# Tuning a nanobody against a Shewanella antitoxin domain

The target is a Shewanella protein annotated as containing an antitoxin Xre/MbcA/ParS-like toxin-binding domain, and this sequence may be just one domain of it.

Target: MSTAHTNYQELKNALKCFFSVEEQMYLIPILLSWAGNAEKAMFWFNHQKIPAFGGQTAKLVCENGNQTLFMEYIHSAELGGYA

The binder is a 126-residue nanobody, numbered sequentially along its chain rather than by an antibody scheme.

Starting design: QVQLQESGGGLVQAGGSLTLSCAVSGLTFSTLSIGWFRQAPGKEREFVAAIRSRGGGTYYTDSVKGRFTISRDNAKNTVFLQMNSLKPEDTAVYYCAADFSKHELFLYNPGFYDYWGQGTQVTVSS

Modelled complex:
């Protein structure tokens, strides 16, 4: 069983309730690259408080229906504008 | 395999300074991001400062900004934490931690780092 396949599927399972397949195809590789593996990416998504969202986690932002704002945040961070 | 060893801790009076060092063994120092964390008795390990492998960007928790400076010397495989204007509330065990090629969003939590030193005690007396 490949670690890469396991990492992708773990993130997909957690993210599919919030994001379309097209959004997942963008988001999952980026989060894996940034975090190093699915465990760290999921820890960030579930537990890391994000100042730009008033201390909400990514999970809470998405549970509150703000996936569009979250995707904009990720796009900005990909471009290197996020501090 | 990455190994980390902190040094430079000790007892210092409030207002004093210390320099902590984190020596990193292994072939990959230049690709590592290094963070400093601290843990006071009865508290969770908290983020203090980090320095990225790429670009050398530095990041600090608010309570140490202007007082602490993190730097790295790639030739010596060492990261330094210069701590000035120390306060009693800075008293803690200080740990260095490392992980490969991290994005800056993944610097601020102990859960993002796979490699840890054993810690060095810093005690600031009033």
């Amino acid at each position: 069983m490949s670690t890469a396949h396991t990492n992708y599927q773990e993130l997909k399972n957690a993210l599919k309730c919030f994001f379309s397949v097209e959004e997942q195809m963008y988001l999952i590789p980026i989060l894996l690259s940034w975090a190093g593996n699915a465990e760290k990416a999921m820890f960030w998504f579930n537990h890391q408080k994000i100042p730009a969202f008033g201390g909400q986690t990514a999970k809470l932002v998405c549970e509150n229906g703000n996936q569009t704002l979250f995707m904009e945040y990720i796009h900005s961070a990909e471009l290197g504008g996020y501090a | 395999q990455v190994q980390l060893q902190e040094s430079g801790g000790g007892l210092v009076q409030a207002g004093g300074s210390l320099t902590l060092s984190c020596a990193v063994s292994g072939l990959t120092f230049s690709t590592l991001s290094i963070g400093w964390f601290r843990q006071a008795p009865g508290k969770e390990r908290e983020f203090v400062a980090a320095i990225r492998s790429r670009g050398g960007g530095t990041y600090y928790t608010d309570s140490v900004k202007g007082r602490f400076t993190i730097s790295r010397d790639n030739a010596k495989n060492t990261v330094f934490l210069q701590m000035n204007s120390l306060k009693p509330e800075d008293t803690a065990v200080y740990y260095c931690a490392a992980d490969f090629s991290k994005h800056e969003l993944f610097l601020y939590n102990p859960g993002f780092y796979d490699y840890w030193g054993q810690g060095t005690q810093v005690t600031v007396s009033s």

The site is largely helical and rich in aromatic residues, including the target's Trp34, Phe43, Trp44 and Tyr73, with a positive charge at Lys40. The nanobody meets it through CDR3. All structures and outcomes here come from computation, and none was measured in the lab.

Each candidate is built on and compared with the reference, the best design so far. Mutated residues always belong to the binder, and the residues they touch belong to the target.

1. What does Arg52→Ser/Phe100→Tyr/Gly111→Tyr do? Arg52 in CDR2 and Phe100 in CDR3 have no steady contact, while Gly111 in CDR3 grazes Lys40 and Phe43. Prediction: the candidate ranks far better and becomes the reference. Tyr111 packs against Glu39, Lys40 and Phe43 and hydrogen-bonds to Glu39. Ser52 rests on Ala83, Tyr100 makes no lasting contact, and the binder's His103 gains a backbone hydrogen bond with Trp34. A ring filling the space beside Phe43 is a plausible benefit, though no mutation is tested alone.

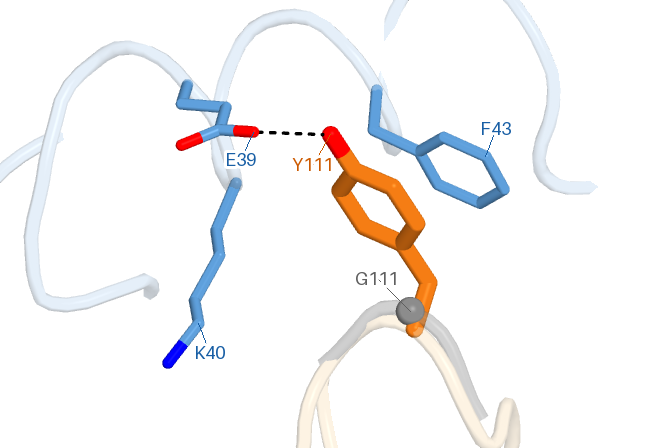
Gly111→Tyr beside target Glu39, Lys40 and Phe43, with the old side chain gray, the new one orange and the target's residues blue. Each close-up shows one of several predicted models, with close polar atoms joined by dashes; the text follows the consensus of the predictions, so the two can differ.

2. How does Tyr59→Phe/His103→Ile/Asp114→Gln fare? Tyr59 in CDR2 brushes Ala83. In CDR3, His103 packs on Trp34, Ala77 and Tyr82 and hydrogen-bonds to the backbones of Trp34 and Ala77, while Asp114 forms a salt bridge with Lys40. Prediction: it ranks far worse, with no reliable pose. Isoleucine has no side-chain hydrogen bond to offer and glutamine has no charge, so either loss could matter.

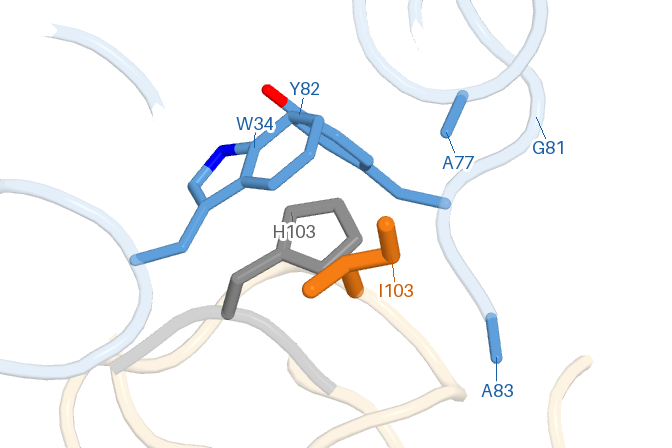
His103→Ile with target Trp34, Ala77 and Tyr82.

3. What about Asp99→Gln/Lys102→Leu/His103→Leu, all in CDR3? Asp99 pairs with Lys40. Lys102 lies near that same positive charge and makes a backbone hydrogen bond with Ala83, and His103 sits against Trp34, Ala77 and Tyr82. Prediction: the set is expected to hurt badly, and the binder cannot be placed with confidence. Any relief of lysine repulsion is probably outweighed by losing a salt bridge and the histidine's polar ring.

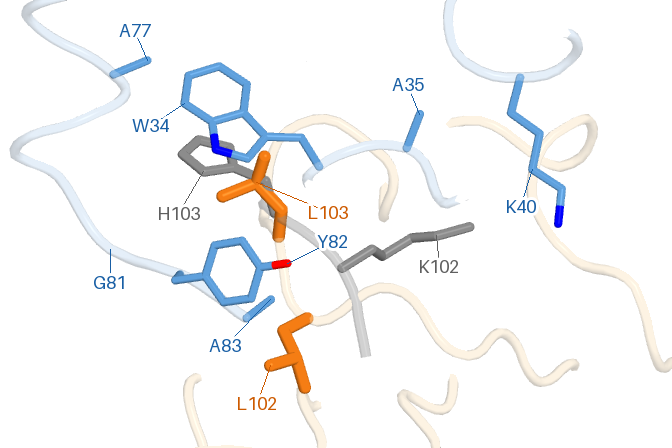
His103→Leu/Lys102→Leu overlaid on the reference pose, near target Trp34, Lys40, Ala77 and Ala83.

4. What follows from Ser52→Gln/Leu105→Asp/Asn109→Lys/Phe112→Tyr? Ser52 touches Ala83. In CDR3, Leu105 lies against Trp34, Trp44 and Tyr73, Asn109 against Phe43, and Phe112 against Lys40, Phe43 and Trp44. Prediction: the result ranks much worse. Asp105 hydrogen-bonds to Trp44 and Tyr73 but leaves Trp34, Tyr112 hydrogen-bonds to Gln48, and Lys109 stays on Phe43. The binder's His103 loses its hydrogen bonds. The new polar contacts may not repay the cost of burying a charge among aromatic rings.

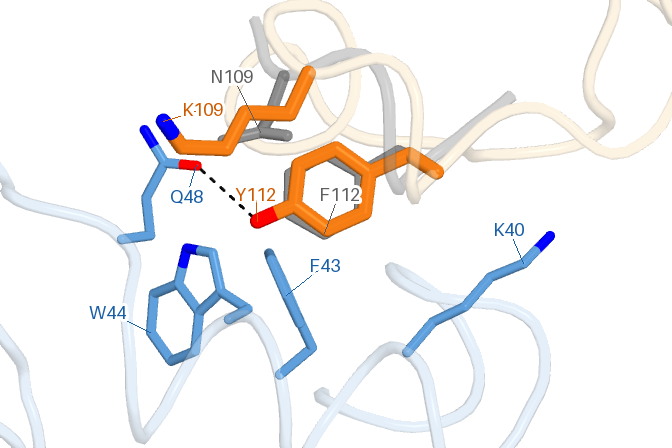
Phe112→Tyr/Asn109→Lys with target Lys40, Phe43, Trp44 and Gln48.

5. Where does Ser52→Met/Phe106→Tyr/Tyr111→Val lead? Ser52 contacts Ala83, Phe106 in CDR3 nestles against Trp34, Ala35 and Trp44, and Tyr111 spans Glu39, Lys40 and Phe43. Prediction: the combination is very harmful, leaving no dependable pose. The nonpolar surroundings of position 106 may not accommodate a hydroxyl, although the other mutations could share the blame.

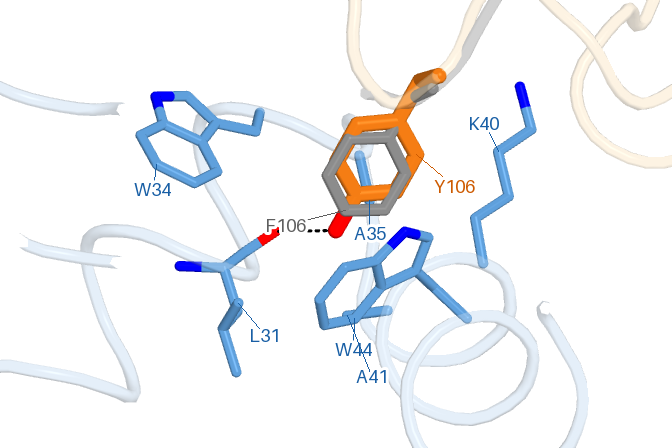
Phe106→Tyr among target Trp34, Ala35 and Trp44.

6. What is the effect of Ser53→Asp/Leu105→Ile/Tyr111→Gln/Phe112→Asn? Ser53 in CDR2 just reaches Ala83, Leu105 touches Trp34, Trp44 and Tyr73, and both aromatic residues pack on Lys40 and Phe43. Prediction: the candidate ranks far worse, and its placement is uncertain. Swapping neighboring rings for amides probably strips much of the cover from Phe43, so this says little about isoleucine itself.

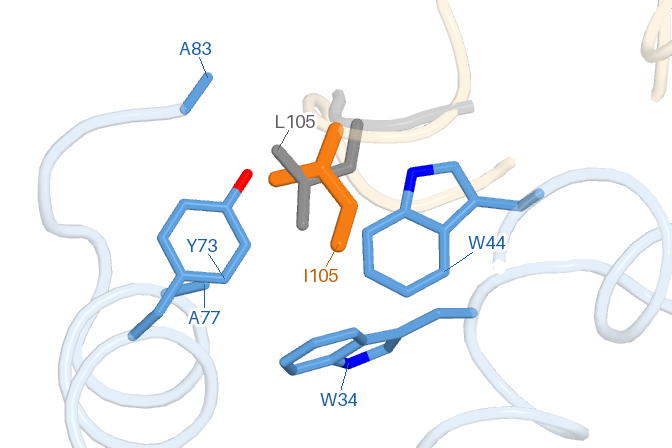
Leu105→Ile with target Trp34, Trp44 and Tyr73.

7. How about Tyr59→Ser/Phe106→Glu/Tyr111→Trp/Asp114→Glu? Tyr59 skims Ala83, Phe106 meets Trp34, Ala35 and Trp44, Tyr111 hydrogen-bonds to Glu39, and Asp114 pairs with Lys40. Prediction: these are expected to hurt greatly, and no convincing complex emerges. A glutamate facing the tryptophans is the likeliest problem, since a carboxylate is costly to remove from water.

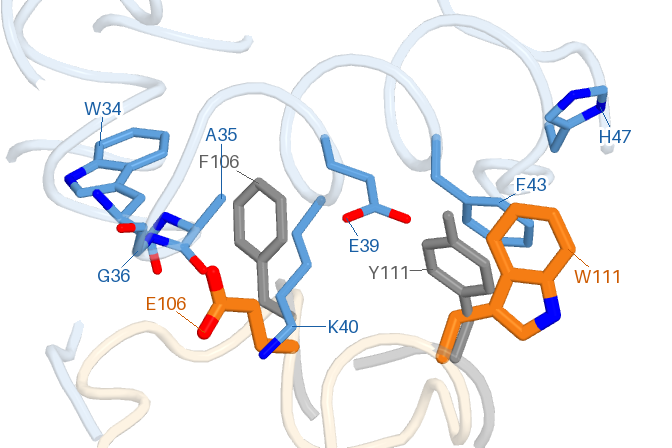
Tyr111→Trp/Phe106→Glu overlaid on the reference pose, near target Trp34, Glu39, Lys40 and Phe43.

8. What happens with Ser33→Ile/Tyr111→Gly/Asp114→Val? The binder's Ser33, in CDR1, lightly touches Ala83, while Tyr111 packs on Lys40 and Asp114 pairs with its charge. Prediction: it ranks far worse, without a trustworthy pose. The starting design also has glycine at 111, so the lost pose may owe more to the missing acid or the bulkier residue at 33.

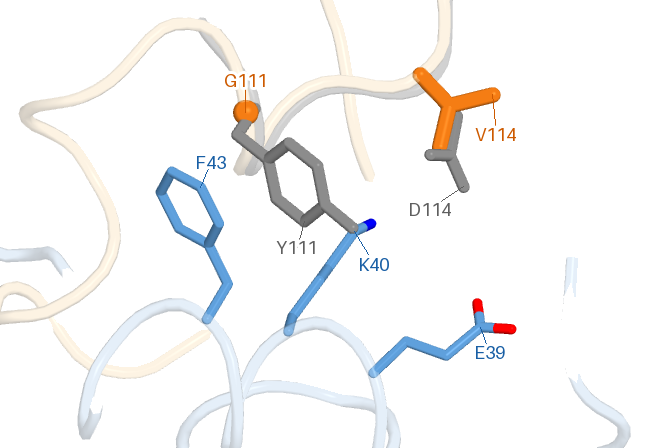
Tyr111→Gly/Asp114→Val beside target Glu39, Lys40 and Phe43.

9. What comes of Ser33→Gln/Ser52→Arg/Leu107→Val/Tyr111→Pro? Both serines and CDR3's Leu107 lie near Ala83, and Tyr111 covers Glu39, Lys40 and Phe43. Prediction: the set is harmless, ranking about level, and the reference stays. Pro111 keeps only the Phe43 contact, Arg52 packs on Tyr82, and Gln33 and Val107 have no steady partner. The binder's His103 also reaches Gly81, and its Asn109 hydrogen-bonds to Gln48. These gains may offset the losses, and they suggest that tyrosine is not indispensable at 111.

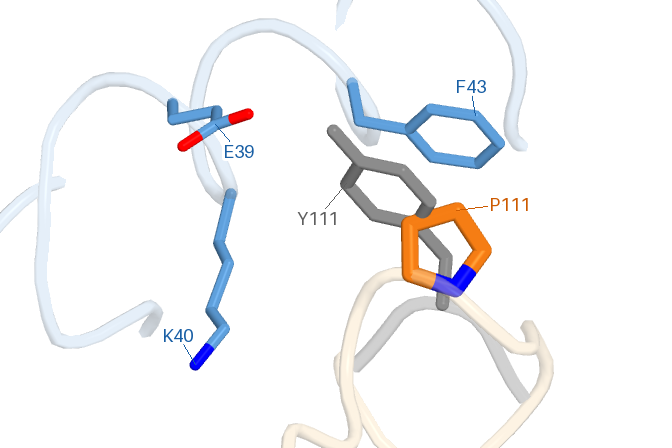
Tyr111→Pro with target Glu39, Lys40 and Phe43.

10. What does Thr28→Ile/Ile34→Met/Ser53→Val/Ser101→Ala bring? Thr28 and Ile34 in the binder's CDR1 have no steady contact, Ser53 grazes Ala83, and Ser101 in CDR3 hydrogen-bonds to the Ala83 backbone. Prediction: the candidate ranks better and becomes the reference. Ala101 brushes Trp34, and the other new residues make no lasting contact. The contacts do not explain the gain, which might come from how the loops settle.

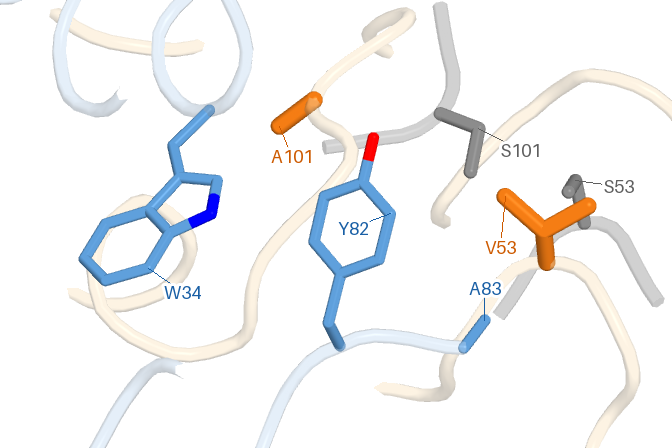
Ser101→Ala/Ser53→Val near target Trp34, Tyr82 and Ala83.

11. How does Lys102→Tyr/Phe106→Tyr/Tyr108→Gly/Phe112→Tyr compare? Lys102 now makes a backbone hydrogen bond with Trp34, and Tyr108 in CDR3 skims Gln48. Both phenylalanines pack on Trp44, and Phe112 also has a backbone hydrogen bond to Lys40. Prediction: it ranks far worse and yields no credible pose. Added hydroxyls may disturb the packing around Trp44, and glycine could loosen the loop.

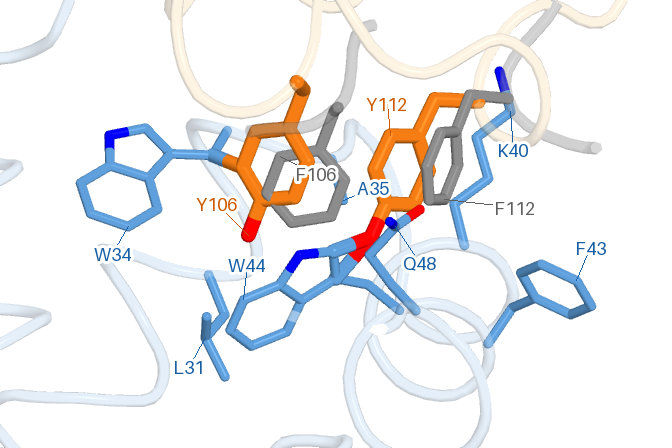
Phe106→Tyr/Phe112→Tyr with target Trp34, Lys40, Phe43 and Trp44.

12. And Leu105→Glu/Phe106→Asp/Tyr111→Val? Leu105 and Phe106 share Trp34 and Trp44, while Tyr111 reaches Glu39, Lys40 and Phe43. Prediction: the mutations are strongly harmful, and the docking is unreliable. Adjacent acids would repel each other and face a hydrophobic surface, which likely accounts for much of the damage.

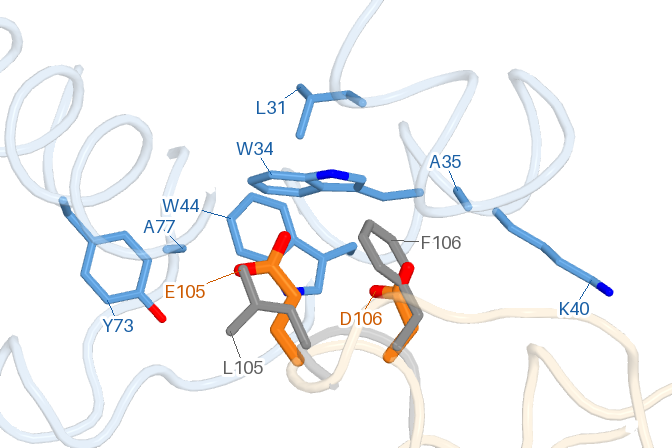
Phe106→Asp/Leu105→Glu overlaid on the reference pose, near target Trp34, Trp44 and Tyr73.

13. What does Lys102→Arg/Tyr108→Phe/Tyr111→His/Phe112→Gly change? Lys102 bonds to the Trp34 backbone, Tyr108 grazes Gln48, and Tyr111 and Phe112 cover Lys40 and Phe43, with Phe112 extending to Trp44. Prediction: the design ranks much worse. Gly112 keeps the backbone hydrogen bond to Lys40 but none of the packing, and His111 touches only Phe43. Arg102 packs on Trp34 but brings its charge near Lys40, while Phe108 still grazes Gln48. The missing ring at 112 is a likely cause.

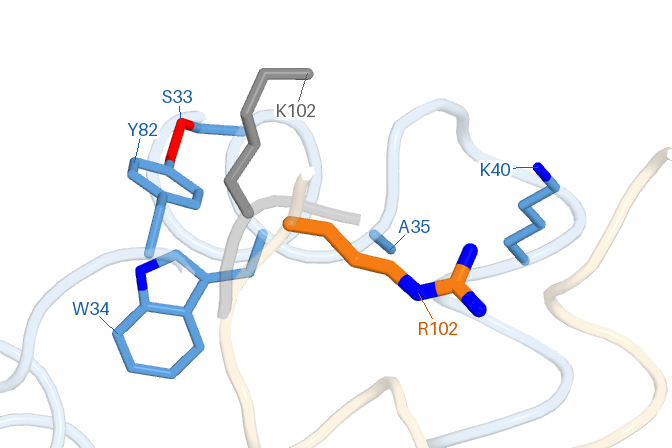
Lys102→Arg near target Trp34, Lys40 and Tyr82.

14. What results from Leu105→Val/Phe112→Tyr/Asp114→Glu? Leu105 contacts Trp34, Trp44 and Tyr73, Phe112 contacts Lys40, Phe43 and Trp44, and Asp114 pairs with Lys40. Prediction: although conservative, the set is expected to hurt a great deal. Val105 reaches only Trp34, and Glu114 loses the salt bridge despite keeping its charge. Tyr112 retains its packing and adds a hydrogen bond to Gln48. Side-chain length therefore seems to matter at 105, 114 or both.

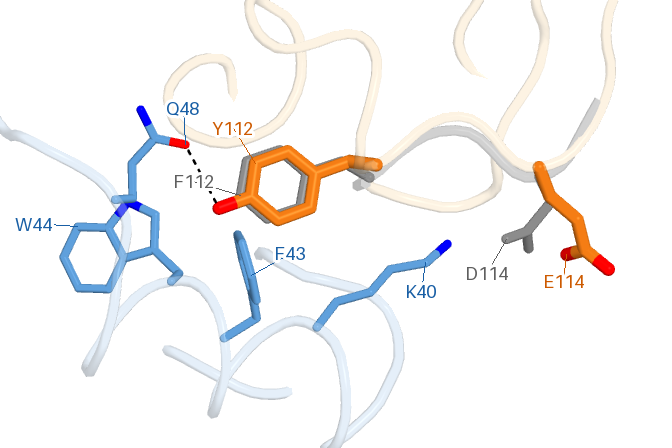
Phe112→Tyr/Asp114→Glu with target Lys40, Phe43, Trp44 and Gln48.

15. Where does His103→Arg/Glu104→Tyr/Phe106→Leu land? His103 packs on Trp34, Ala77, Gly81 and Tyr82 and hydrogen-bonds to the Ala77 backbone. Its neighbor Glu104 touches Gly81, and Phe106 meets Trp34, Ala35 and Trp44. Prediction: it ranks far worse, with no well-defined pose. Neither arginine nor leucine reproduces the ring it replaces, which may spoil the fit around Trp34.

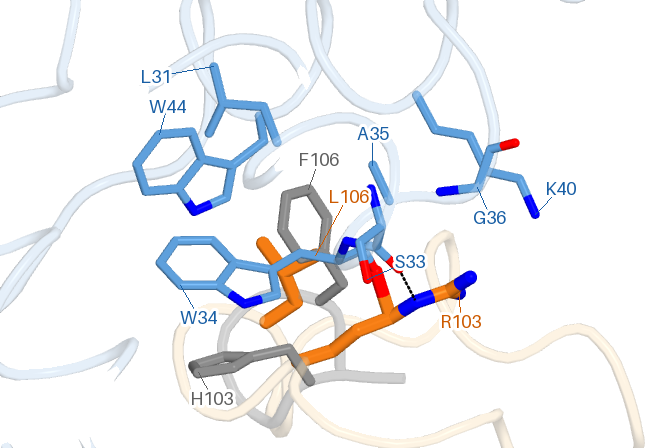
His103→Arg/Phe106→Leu near target Trp34, Ala35 and Trp44.

16. What about Glu104→Pro/Asn109→Asp/Tyr111→Val? Glu104 rests on Gly81, Asn109 on Phe43, and Tyr111 on Glu39, Lys40 and Phe43. Prediction: the candidate ranks worse, though the drop is not drastic. Pro104 packs on Tyr82, Asp109 and Val111 stay on Phe43, and the hydrogen bond to Glu39 disappears. Reduced coverage at 111 without enough compensation, or a new charge against Phe43, could be responsible.

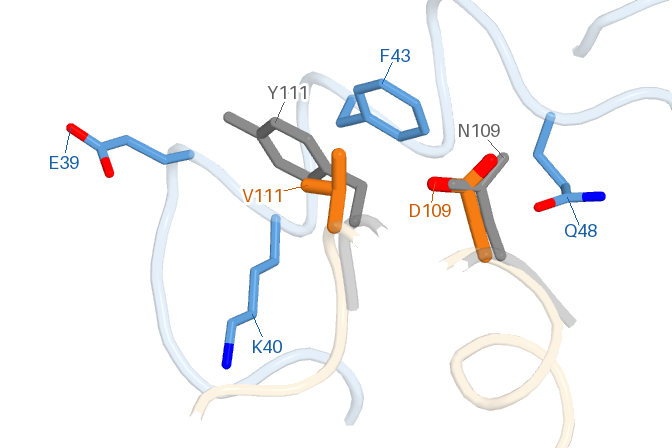
Tyr111→Val/Asn109→Asp with target Glu39, Lys40 and Phe43.

17. How does Glu104→Tyr/Asn109→Thr/Tyr111→Ser do? Glu104 touches Gly81, while Asn109 and Tyr111 both lean on Phe43. Prediction: the trio is very harmful, and no firm pose is found. Serine may leave Phe43 poorly covered, or tyrosine may be too bulky at 104, but the effects cannot be separated.

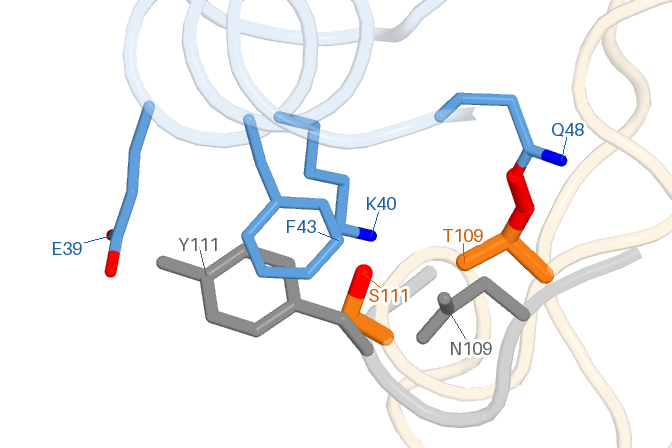
Tyr111→Ser/Asn109→Thr with target Glu39, Lys40 and Phe43.

The best design overall is candidate 10, which combines Arg52→Ser/Phe100→Tyr/Gly111→Tyr with Thr28→Ile/Ile34→Met/Ser53→Val/Ser101→Ala. It ranks far better than the start, and its interface is predicted with confidence.

Final design: QVQLQESGGGLVQAGGSLTLSCAVSGLIFSTLSMGWFRQAPGKEREFVAAISVRGGGTYYTDSVKGRFTISRDNAKNTVFLQMNSLKPEDTAVYYCAADYAKHELFLYNPYFYDYWGQGTQVTVSS

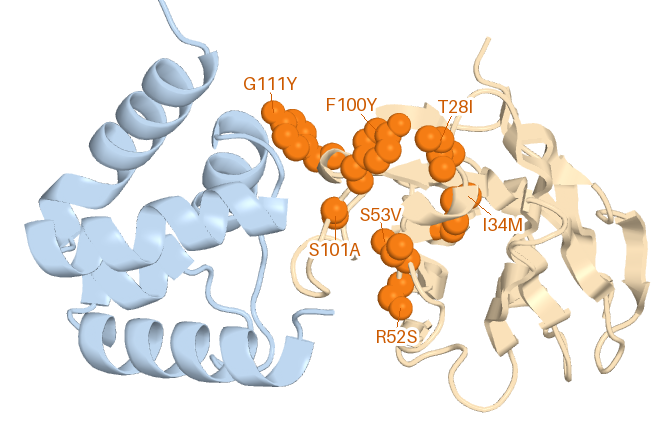
The whole final complex, with the target pale blue, the binder pale orange and side chains that differ from the start as orange spheres.

So what does this target want? Because mutations always come in groups, preferences at single positions remain inferences. The predictions favor a CDR3 that covers the aromatic surface with well-fitting hydrophobic side chains: Leu105 against Trp34, Trp44 and Tyr73, Phe106 against Trp34, Ala35 and Trp44, and Phe112 against Phe43 and Trp44. They also favor the binder's His103, whose ring packs on Trp34 and hydrogen-bonds to the Ala77 backbone, and its Asp99 and Asp114, which pair with the target's Lys40. At binder position 111, tyrosine suits Glu39, Lys40 and Phe43, although proline is tolerated alongside other changes.

The predictions argue against acids at binder positions 105 and 106, a shorter side chain at 105, and loss of the ring at 103, 106 or 112. They likewise discourage removing either aspartate or lengthening the one at 114. Even tyrosine in place of either phenylalanine appears only in candidates that rank far worse, so an extra hydrogen bond is no reason to expect tighter binding.